# Shaping an antibody against ribonuclease P protein component 2

The starting antibody Fv sits across the target's strands. Heavy-chain D31, E54 and E57 form salt bridges among target R10, K13, R66 and R105, while heavy-chain L55 rests against target Y15 and V101. Light-chain F96 covers target D57, Y58, G59 and Y62, and light-chain D53 and D54 pair with target K29.

I need the sequences to anchor these positions, which are numbered sequentially along each chain.

Target, from Methanococcus maripaludis: MLKTLPPTLREKKRYVALEIIYEMELSQKDVISVVRNALLNYSGVLGCSRTNPWLIDYGHPYGILRISREEVDTLRSSLSLMGEHKKKPINIRIIGISNSVKHIREKFLHVPHEPYYKVIQKLKRKGPKK

Starting design: VH: EVQLVQSGAEVKKPGSSVKVSCKASGGSFSDFYVSWVRQAPGQGLEWMGVIYPELDEINYAQKFQGRVTITADESTSTAYMELSSLRSEDTAVYYCARSNGESLSLNFGYWGQGTLVTVSS VL: NFMLTQPHSVSESPGKTVTISCTRSSGSIRTNGLQWYQQRPGSAPTTVIYEDDDRPSGVPDRFSGSIDSSSNSASLTISGLKTEDEADYYCQSHVFLRSYAVFGGGTKLTVL

Folding the sequences together gives this model.
Amino acid sequence: MLKTLPPTLREKKRYVALEIIYEMELSQKDVISVVRNALLNYSGVLGCSRTNPWLIDYGHPYGILRISREEVDTLRSSLSLMGEHKKKPINIRIIGISNSVKHIREKFLHVPHEPYYKVIQKLKRKGPKK
Amino acid sequence: EVQLVQSGAEVKKPGSSVKVSCKASGGSFSDFYVSWVRQAPGQGLEWMGVIYPELDEINYAQKFQGRVTITADESTSTAYMELSSLRSEDTAVYYCARSNGESLSLNFGYWGQGTLVTVSS
Amino acid sequence: NFMLTQPHSVSESPGKTVTISCTRSSGSIRTNGLQWYQQRPGSAPTTVIYEDDDRPSGVPDRFSGSIDSSSNSASLTISGLKTEDEADYYCQSHVFLRSYAVFGGGTKLTVL
């Protein structure tokens, strides 16, 4: 019978606040698929598996992603090298990183509110090269 | 397969408290949402609150804020809901539920069998 | 916060198809996953749809879920109705960042 994992294993995770910049609203399933594909393209199957990404919560355009502690730079590189989704420009920006979801909510996702239509208009004005 | 087993039915007097337990077998609570939902006779489902032990998160529905306390003991895979200052309208079946782990949303993938709490003089 | 509104009741004959709607009052219904639960009398609820359109193992494929962004609503569709489908059905989602679940009021399905 396996014992309960020790508390120090909980410190092996990182929570990443994300902002999705895309011309239309992505679903929760779309967002995790885009992130996984970015990781696969950058680091292959083993790198994606080590990163172990999980979208903990989502409310367009913001999300909270959980990853392995050691793979923050892998995620950062993967997202920065990704430029398009379905032939249209996309950017997934890392807003903040913490070992605490409470800290993510209170410090990084407690940002000034901007109406959704203004975000979409900004994306459309920049054009398809993005 | 995850199964949630709740403590037995209770009869309580107004003004007292009740504490219902929910034990997971075939799984755990530590990295999942664990919610409490009640259903008064002939009524719909009413969410009371949630705990996510790994994230150290607890949230309560406004209606129950100040009267409900939800806790979890990860070593025994048991969650608890305590409702204080009981009234006759608190008579209901109380369910625990755990998220299904394949979904990123707050959801109720597995349900306990329910615990009838009757509040009468 | 938002509300999820369901019709109070629906009815249909065995072998036919019924659709139960669930309309979100504010914010996009596509933002968070939407679940459907079936509750037979005297029993705990069980999941028939999660994440808009996914079926748990053991749920027949005659149960399907869909989202209509233009009406900001979800639908549970049950084809080939059977008498055992007579139950209460609830939709459910959550509030982003709040870990706060929202249930619809429930729909009683009668199979005549």
């Amino acid at each position: 019978m396996l014992k309960t994992l020790p508390p120090t294993l909980r410190e092996k995770k990182r929570y990443v606040a994300l902002e999705i910049i895309y011309e239309m609203e992505l679903s929760q399933k779309d967002v995790i698929s885009v992130v996984r594909n970015a990781l696969l393209n950058y680091s292959g199957v083993l790198g994606c598996s080590r990163t172990n990404p999980w979208l903990i919560d989502y409310g367009h355009p913001y999300g909270i992603l959980r990853i392995s502690r050691e793979e923050v730079d892998t995620l950062r590189s993967s997202l920065s090298l990704m430029g398009e989704h379905k032939k249209k420009p996309i950017n997934i920006r890392i807003i903040g990183i913490s070992n605490s979801v409470k800290h993510i909510r209170e410090k990084f996702l407690h940002v000034p509110h901007e109406p959704y239509y203004k975000v979409i208009q900004k994306l459309k004005r920049k054009g398809p090269k993005k | 397969e995850v199964q949630l087993v709740q403590s037995g039915a209770e009869v309580k007097k107004p003004g007292s408290s009740v504490k219902v337990s929910c034990k997971a077998s075939g799984g755990s609570f530590s990295d999942f949402y664990v919610s409490w939902v009640r259903q008064a006779p002939g009524q719909g489902l009413e969410w009371m609150g949630v705990i996510y032990p790994e994230l150290d998160e607890i949230n309560y529905a406004q209606k129950f804020q100040g009267r409900v306390t939800i806790t979890a003991d990860e070593s025994t895979s048991t969650a608890y809901m305590e409702l204080s200052s009981l009234r006759s309208e608190d008579t209901a079946v109380y369910y625990c539920a755990r998220s299904n782990g394949e979904s990123l949303s707050l959801n109720f993938g597995y349900w306990g069998q329910g615990t009838l709490v009757t509040v009468s003089s | 916060n938002f509300m999820l509104t369901q019709p109070h009741s629906v009815s249909e004959s065995p072998g036919k198809t019924v659709t139960i709607s669930c309309t979100r009052s504010s914010g996009s219904i596509r933002t968070n996953g939407l679940q459907w639960y079936q509750q037979r009398p005297g029993s705990a609820p069980t999941t028939v749809i999660y994440e808009d359109d996914d079926r748990p193992s053991g749920v027949p494929d005659r149960f399907s879920g869909s989202i209509d962004s233009s009406s900001n609503s979800a639908s549970l569709t049950i084809s080939g109705l059977k008498t055992e489908d007579e139950a209460d059905y609830y939709c459910q989602s959550h509030v982003f960042l709040r870990s706060y679940a929202v249930f619809g009021g429930g729909t009683k399905l009668t199979v005549l």

All structures and binding changes here are computational predictions, not laboratory observations. Each trial modifies the incumbent, the best design so far.

## Heavy-chain Y52R and E57D, light-chain T31S

What comes of changing CDR-H2 and CDR-L1 together?

Predicted binding is about level, so the incumbent stays. The shorter aspartate still pairs with target R105, and the serine hydrogen-bonds to target E25 and H60. The arginine, however, approaches target R66, where repulsion may offset any benefit.

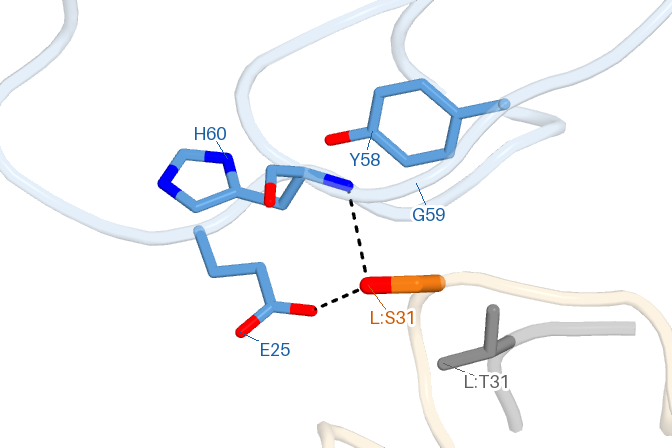
Light-chain T31S (old side chain gray, new orange) is shown with target E25, Y58, G59 and H60 (blue). Dashes in these pictures mark polar contacts in a single prediction; some don't hold up in repeat predictions, and the text doesn't count them.

## Heavy-chain L104G

What if this CDR-H3 leucine loses its side chain?

A slight predicted gain makes this the incumbent. Leucine packed against target W54, which glycine only grazes. The pose shifts and heavy-chain S105 hydrogen-bonds to target Q28, suggesting that a smaller, more flexible residue lets the loop settle.

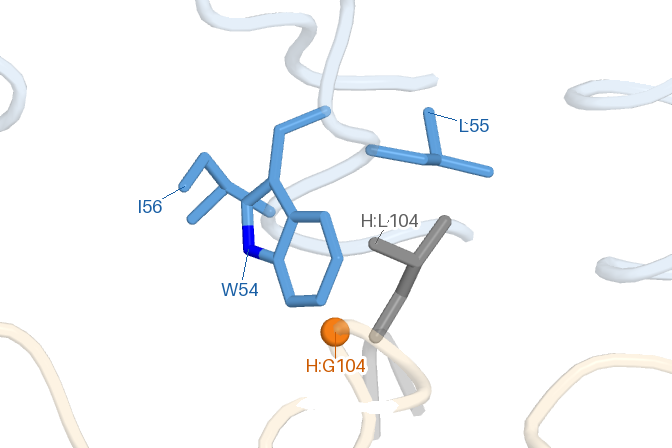
Heavy-chain L104G is overlaid on the new pose beside target W54, L55 and I56.

## Light-chain L97R

How does arginine fare in CDR-L3?

The prediction hardly moves, and leucine stays. Arginine keeps the backbone bond to target D57 and adds bonds to target R105 and L109, but gives up packing on target I64 and V111. The exchanges may cancel.

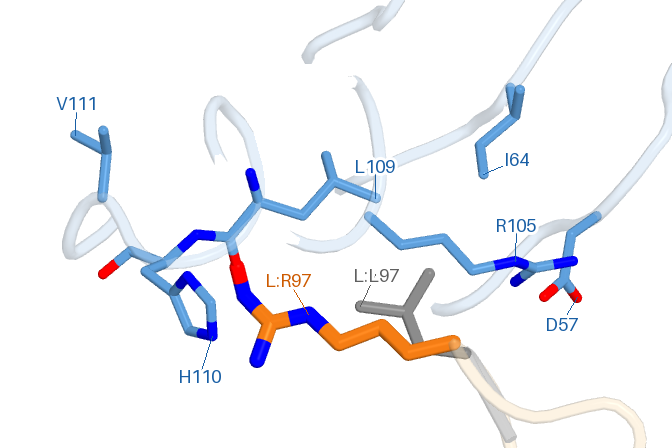
Light-chain L97R appears with target D57, I64, R105, L109 and V111.

## Heavy-chain L55I and E57T, light-chain R30G

What do two beta-branched residues in CDR-H2 and a CDR-L1 glycine bring?

They bring a predicted gain, and all carry forward. Isoleucine keeps leucine's partners, target Y15, I56 and V101. Threonine replaces the salt bridge to target R105 with a hydrogen bond, and light-chain S99 also bonds to that arginine. Glycine largely releases target S27. No single mutation can be credited.

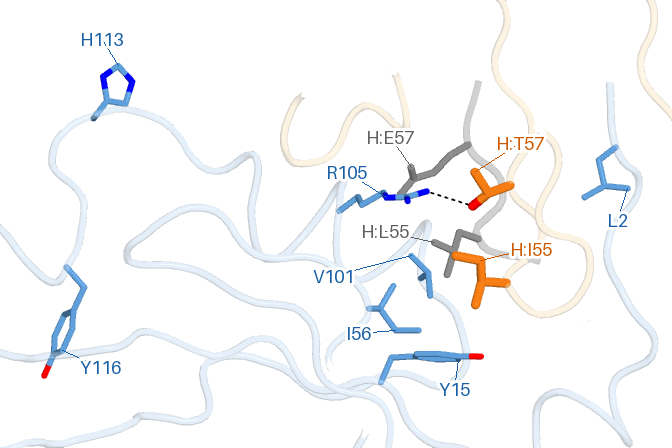
Heavy-chain L55I and E57T appear with target Y15, I56, V101 and R105.

## Heavy-chain G101D, light-chain T31S and S99P

How do aspartate, serine and proline fare across three loops?

The result is a predicted loss. Aspartate, like glycine, only skims target W54, while serine bonds to target E25. Proline has no hydroxyl for target R105, and heavy-chain T57 loses its bond there too, which may explain the cost.

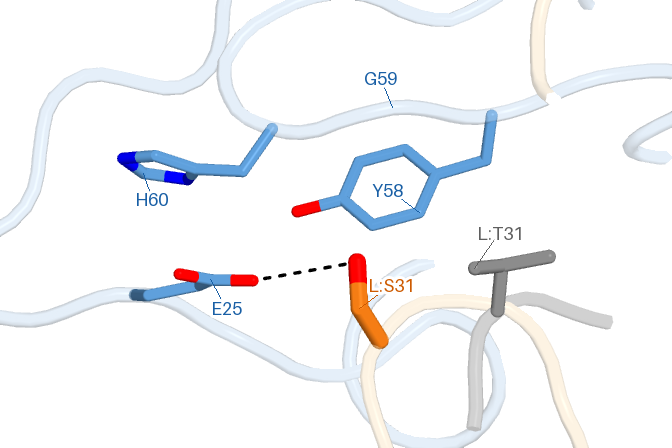
Light-chain T31S is drawn with target E25, Y58, G59 and H60.

## Heavy-chain G101P, light-chain N32Y and R98Y

What happens with a proline and two tyrosines?

A large predicted loss follows. All three make more contact than their predecessors: proline with target W54, light-chain Y32 with target Q28 and G59, and light-chain Y98 around target H113 to Y116. But the shifted pose breaks existing bonds to target R105 and E25, possibly outweighing the added packing.

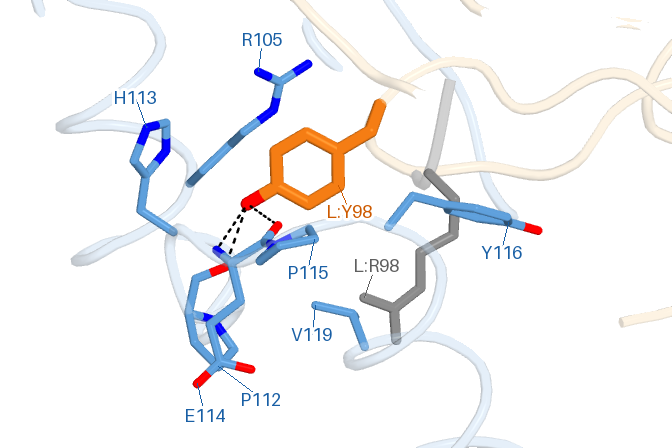
Light-chain R98Y is overlaid on the new pose beside target R105 and P112 to Y116.

## Heavy-chain E54I and S105L, light-chain R98S

What if two charges go and two hydrophobic side chains arrive?

Predicted binding suffers a large loss. Isoleucine trades the salt bridge with target K13 for packing on target L5, while the leucine and serine make only glancing contact. Heavy-chain I55 and T57 also lose contacts, suggesting that CDR-H2 is unseated.

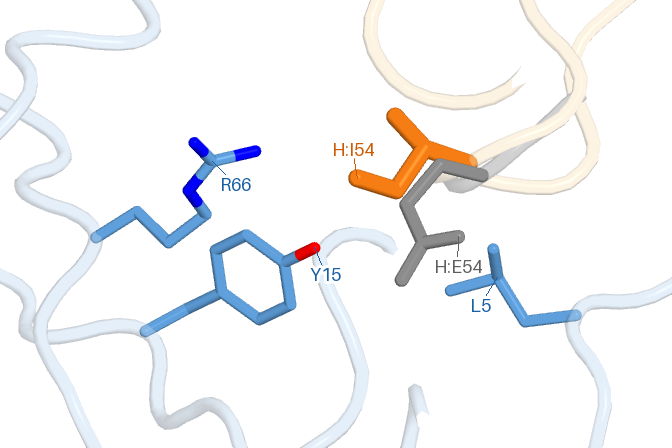
Heavy-chain E54I is overlaid on the new pose near target L5, Y15 and R66.

## Heavy-chain I58T and S105L, light-chain T31S

How does the same CDR-H3 leucine do in different company?

This set yields a predicted gain and becomes the incumbent. Where serine brushed target Q28, leucine lies against target Q28, D57 and Y58, plausibly filling space. Light-chain S31 moves its backbone bond from target Q28 to H60, and heavy-chain position 58 still makes no lasting contact. Their individual contributions are unresolved.

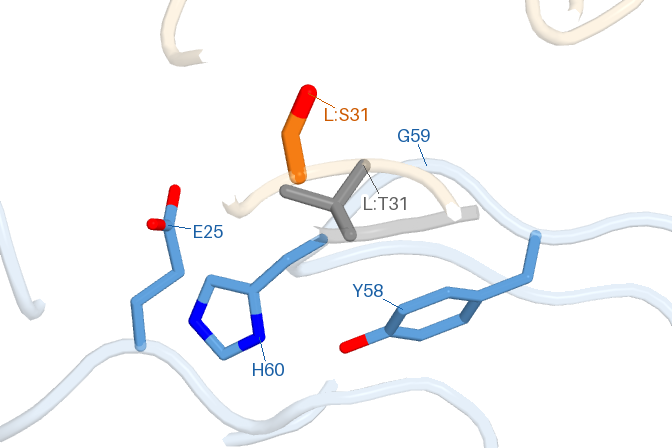
Light-chain T31S sits beside target E25, Y58, G59 and H60.

## Heavy-chain I55L, light-chain S99M and A101G

What follows from restoring the CDR-H2 leucine while altering CDR-L3?

The predicted loss is large. Leucine retains target V101 but leaves target Y15 and I56. Methionine merely packs against target R105, which loses its bonds from both the replaced serine and heavy-chain T57. Either change could be costly; light-chain position 101 remains without steady contact.

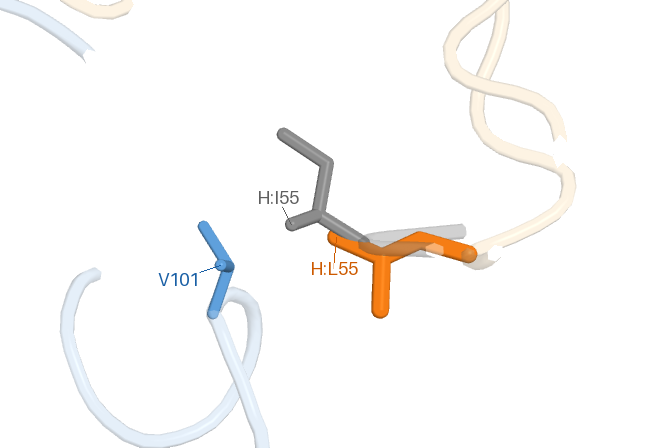
Heavy-chain I55L is overlaid on the new pose next to target V101.

## Heavy-chain G101W, light-chain S28K and S31L

How do larger side chains fare in CDR-H3 and CDR-L1?

Together they give a predicted loss. Tryptophan packs against target W54, lysine turns a hydrogen bond with target E25 into a salt bridge, and leucine touches that glutamate too. Bonds to target R105 and D57 disappear elsewhere, perhaps the price of added bulk.

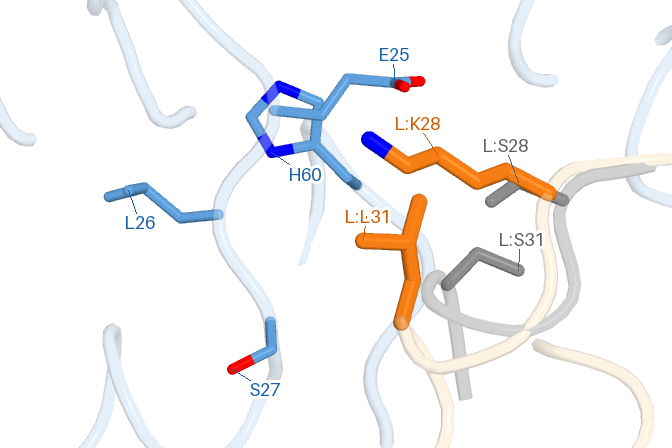
Light-chain S31L and S28K are overlaid on the new pose near target E25, L26, S27 and H60.

## Heavy-chain I55L and T57E, light-chain S99M

What if two original CDR-H2 residues return alongside the methionine?

The prediction is probably a loss, and the incumbent stays. Glutamate regains its salt bridge with target R105, but methionine forfeits serine's hydrogen bond there, and leucine loses target I56.

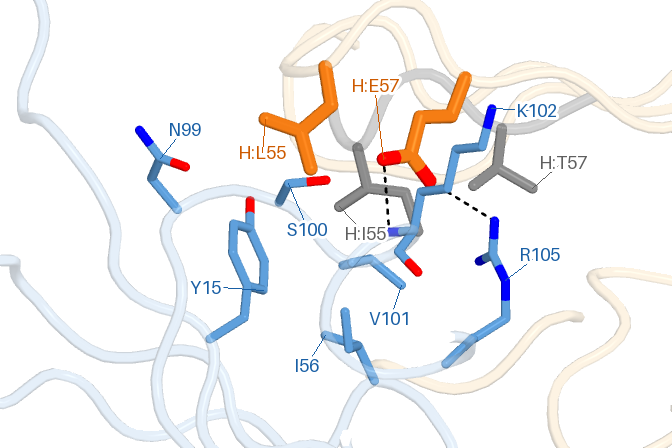
Heavy-chain I55L and T57E appear with target Y15, I56, V101, K102 and R105.

## Light-chain D53W

What does tryptophan do in place of this CDR-L2 aspartate?

It causes a predicted loss. The salt bridge with target K29 vanishes and tryptophan finds no stable partner. Since this mutation comes alone, it suggests that the charge pair matters.

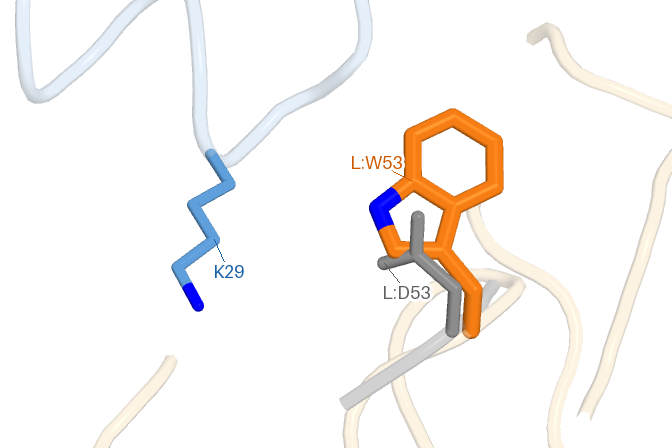
Light-chain D53W is shown with target K29.

## Heavy-chain G101P and E102G, light-chain H94G

How do a proline and two glycines affect the CDR3 loops?

A large loss is predicted. Histidine had bonded to target D57 and the Y58 backbone, while both heavy-chain residues only grazed target W54. The variant cannot be placed reliably, so no new contacts explain the result.

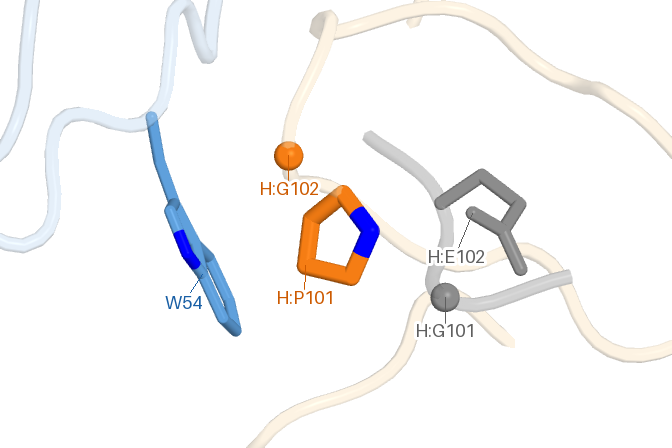
Heavy-chain E102G and G101P are overlaid on the new pose beside target W54.

## Heavy-chain E54D and G101S, light-chain H94G

What if milder heavy-chain mutations accompany that light-chain glycine?

Again the predicted loss is large. The pose is too uncertain to tell whether aspartate keeps glutamate's bridge to target K13. Removing histidine is a shared suspect, though both trials also replace heavy-chain G101.

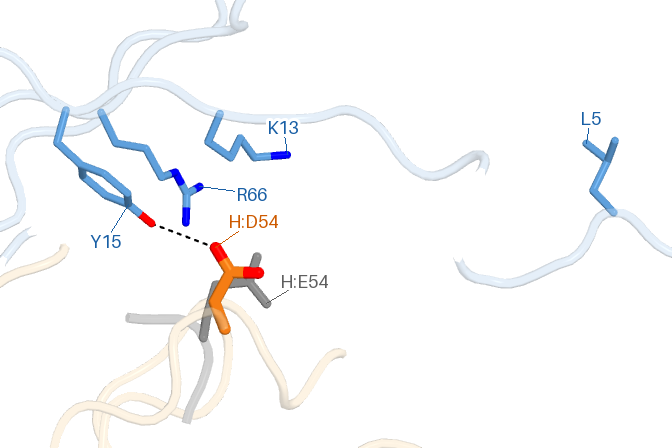
Heavy-chain E54D is drawn with target L5, K13, Y15 and R66.

## The resulting design

The best design carries heavy-chain L55I, E57T, I58T, L104G and S105L with light-chain R30G and T31S. It shows a large predicted gain over the start, with a confidently modelled interface.

Final design: VH: EVQLVQSGAEVKKPGSSVKVSCKASGGSFSDFYVSWVRQAPGQGLEWMGVIYPEIDTTNYAQKFQGRVTITADESTSTAYMELSSLRSEDTAVYYCARSNGESGLLNFGYWGQGTLVTVSS VL: NFMLTQPHSVSESPGKTVTISCTRSSGSIGSNGLQWYQQRPGSAPTTVIYEDDDRPSGVPDRFSGSIDSSSNSASLTISGLKTEDEADYYCQSHVFLRSYAVFGGGTKLTVL

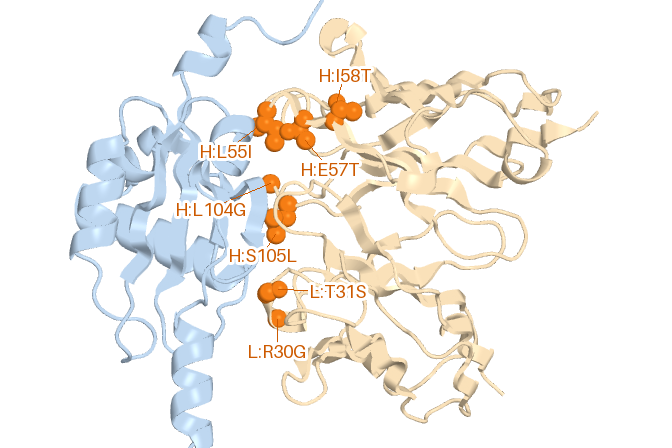
The final complex shows the target in pale blue, the binder in pale orange and mutated side chains as orange spheres.

What does this target want from a binder?

The predictions favor acids facing its basic residues: heavy-chain D31 at target R66, heavy-chain E54 at target K13, and light-chain D53 and D54 at target K29. They favor hydrophobic packing by heavy-chain I55 on target Y15, I56 and V101, and by heavy-chain L105 and light-chain F96 around target D57 and Y58, where light-chain H94 adds hydrogen bonds. Small hydroxyl side chains at heavy-chain 57 and light-chain 99 suit target R105, and glycine at heavy-chain 104 meets the backbone of target L55.

They disfavor removing the acid at light-chain 53 and, though tested only in combinations, replacing heavy-chain E54 or G101 or light-chain H94 or S99. Extra contacts that come at the expense of the hydrogen bonds to target R105 repeatedly accompany predicted losses.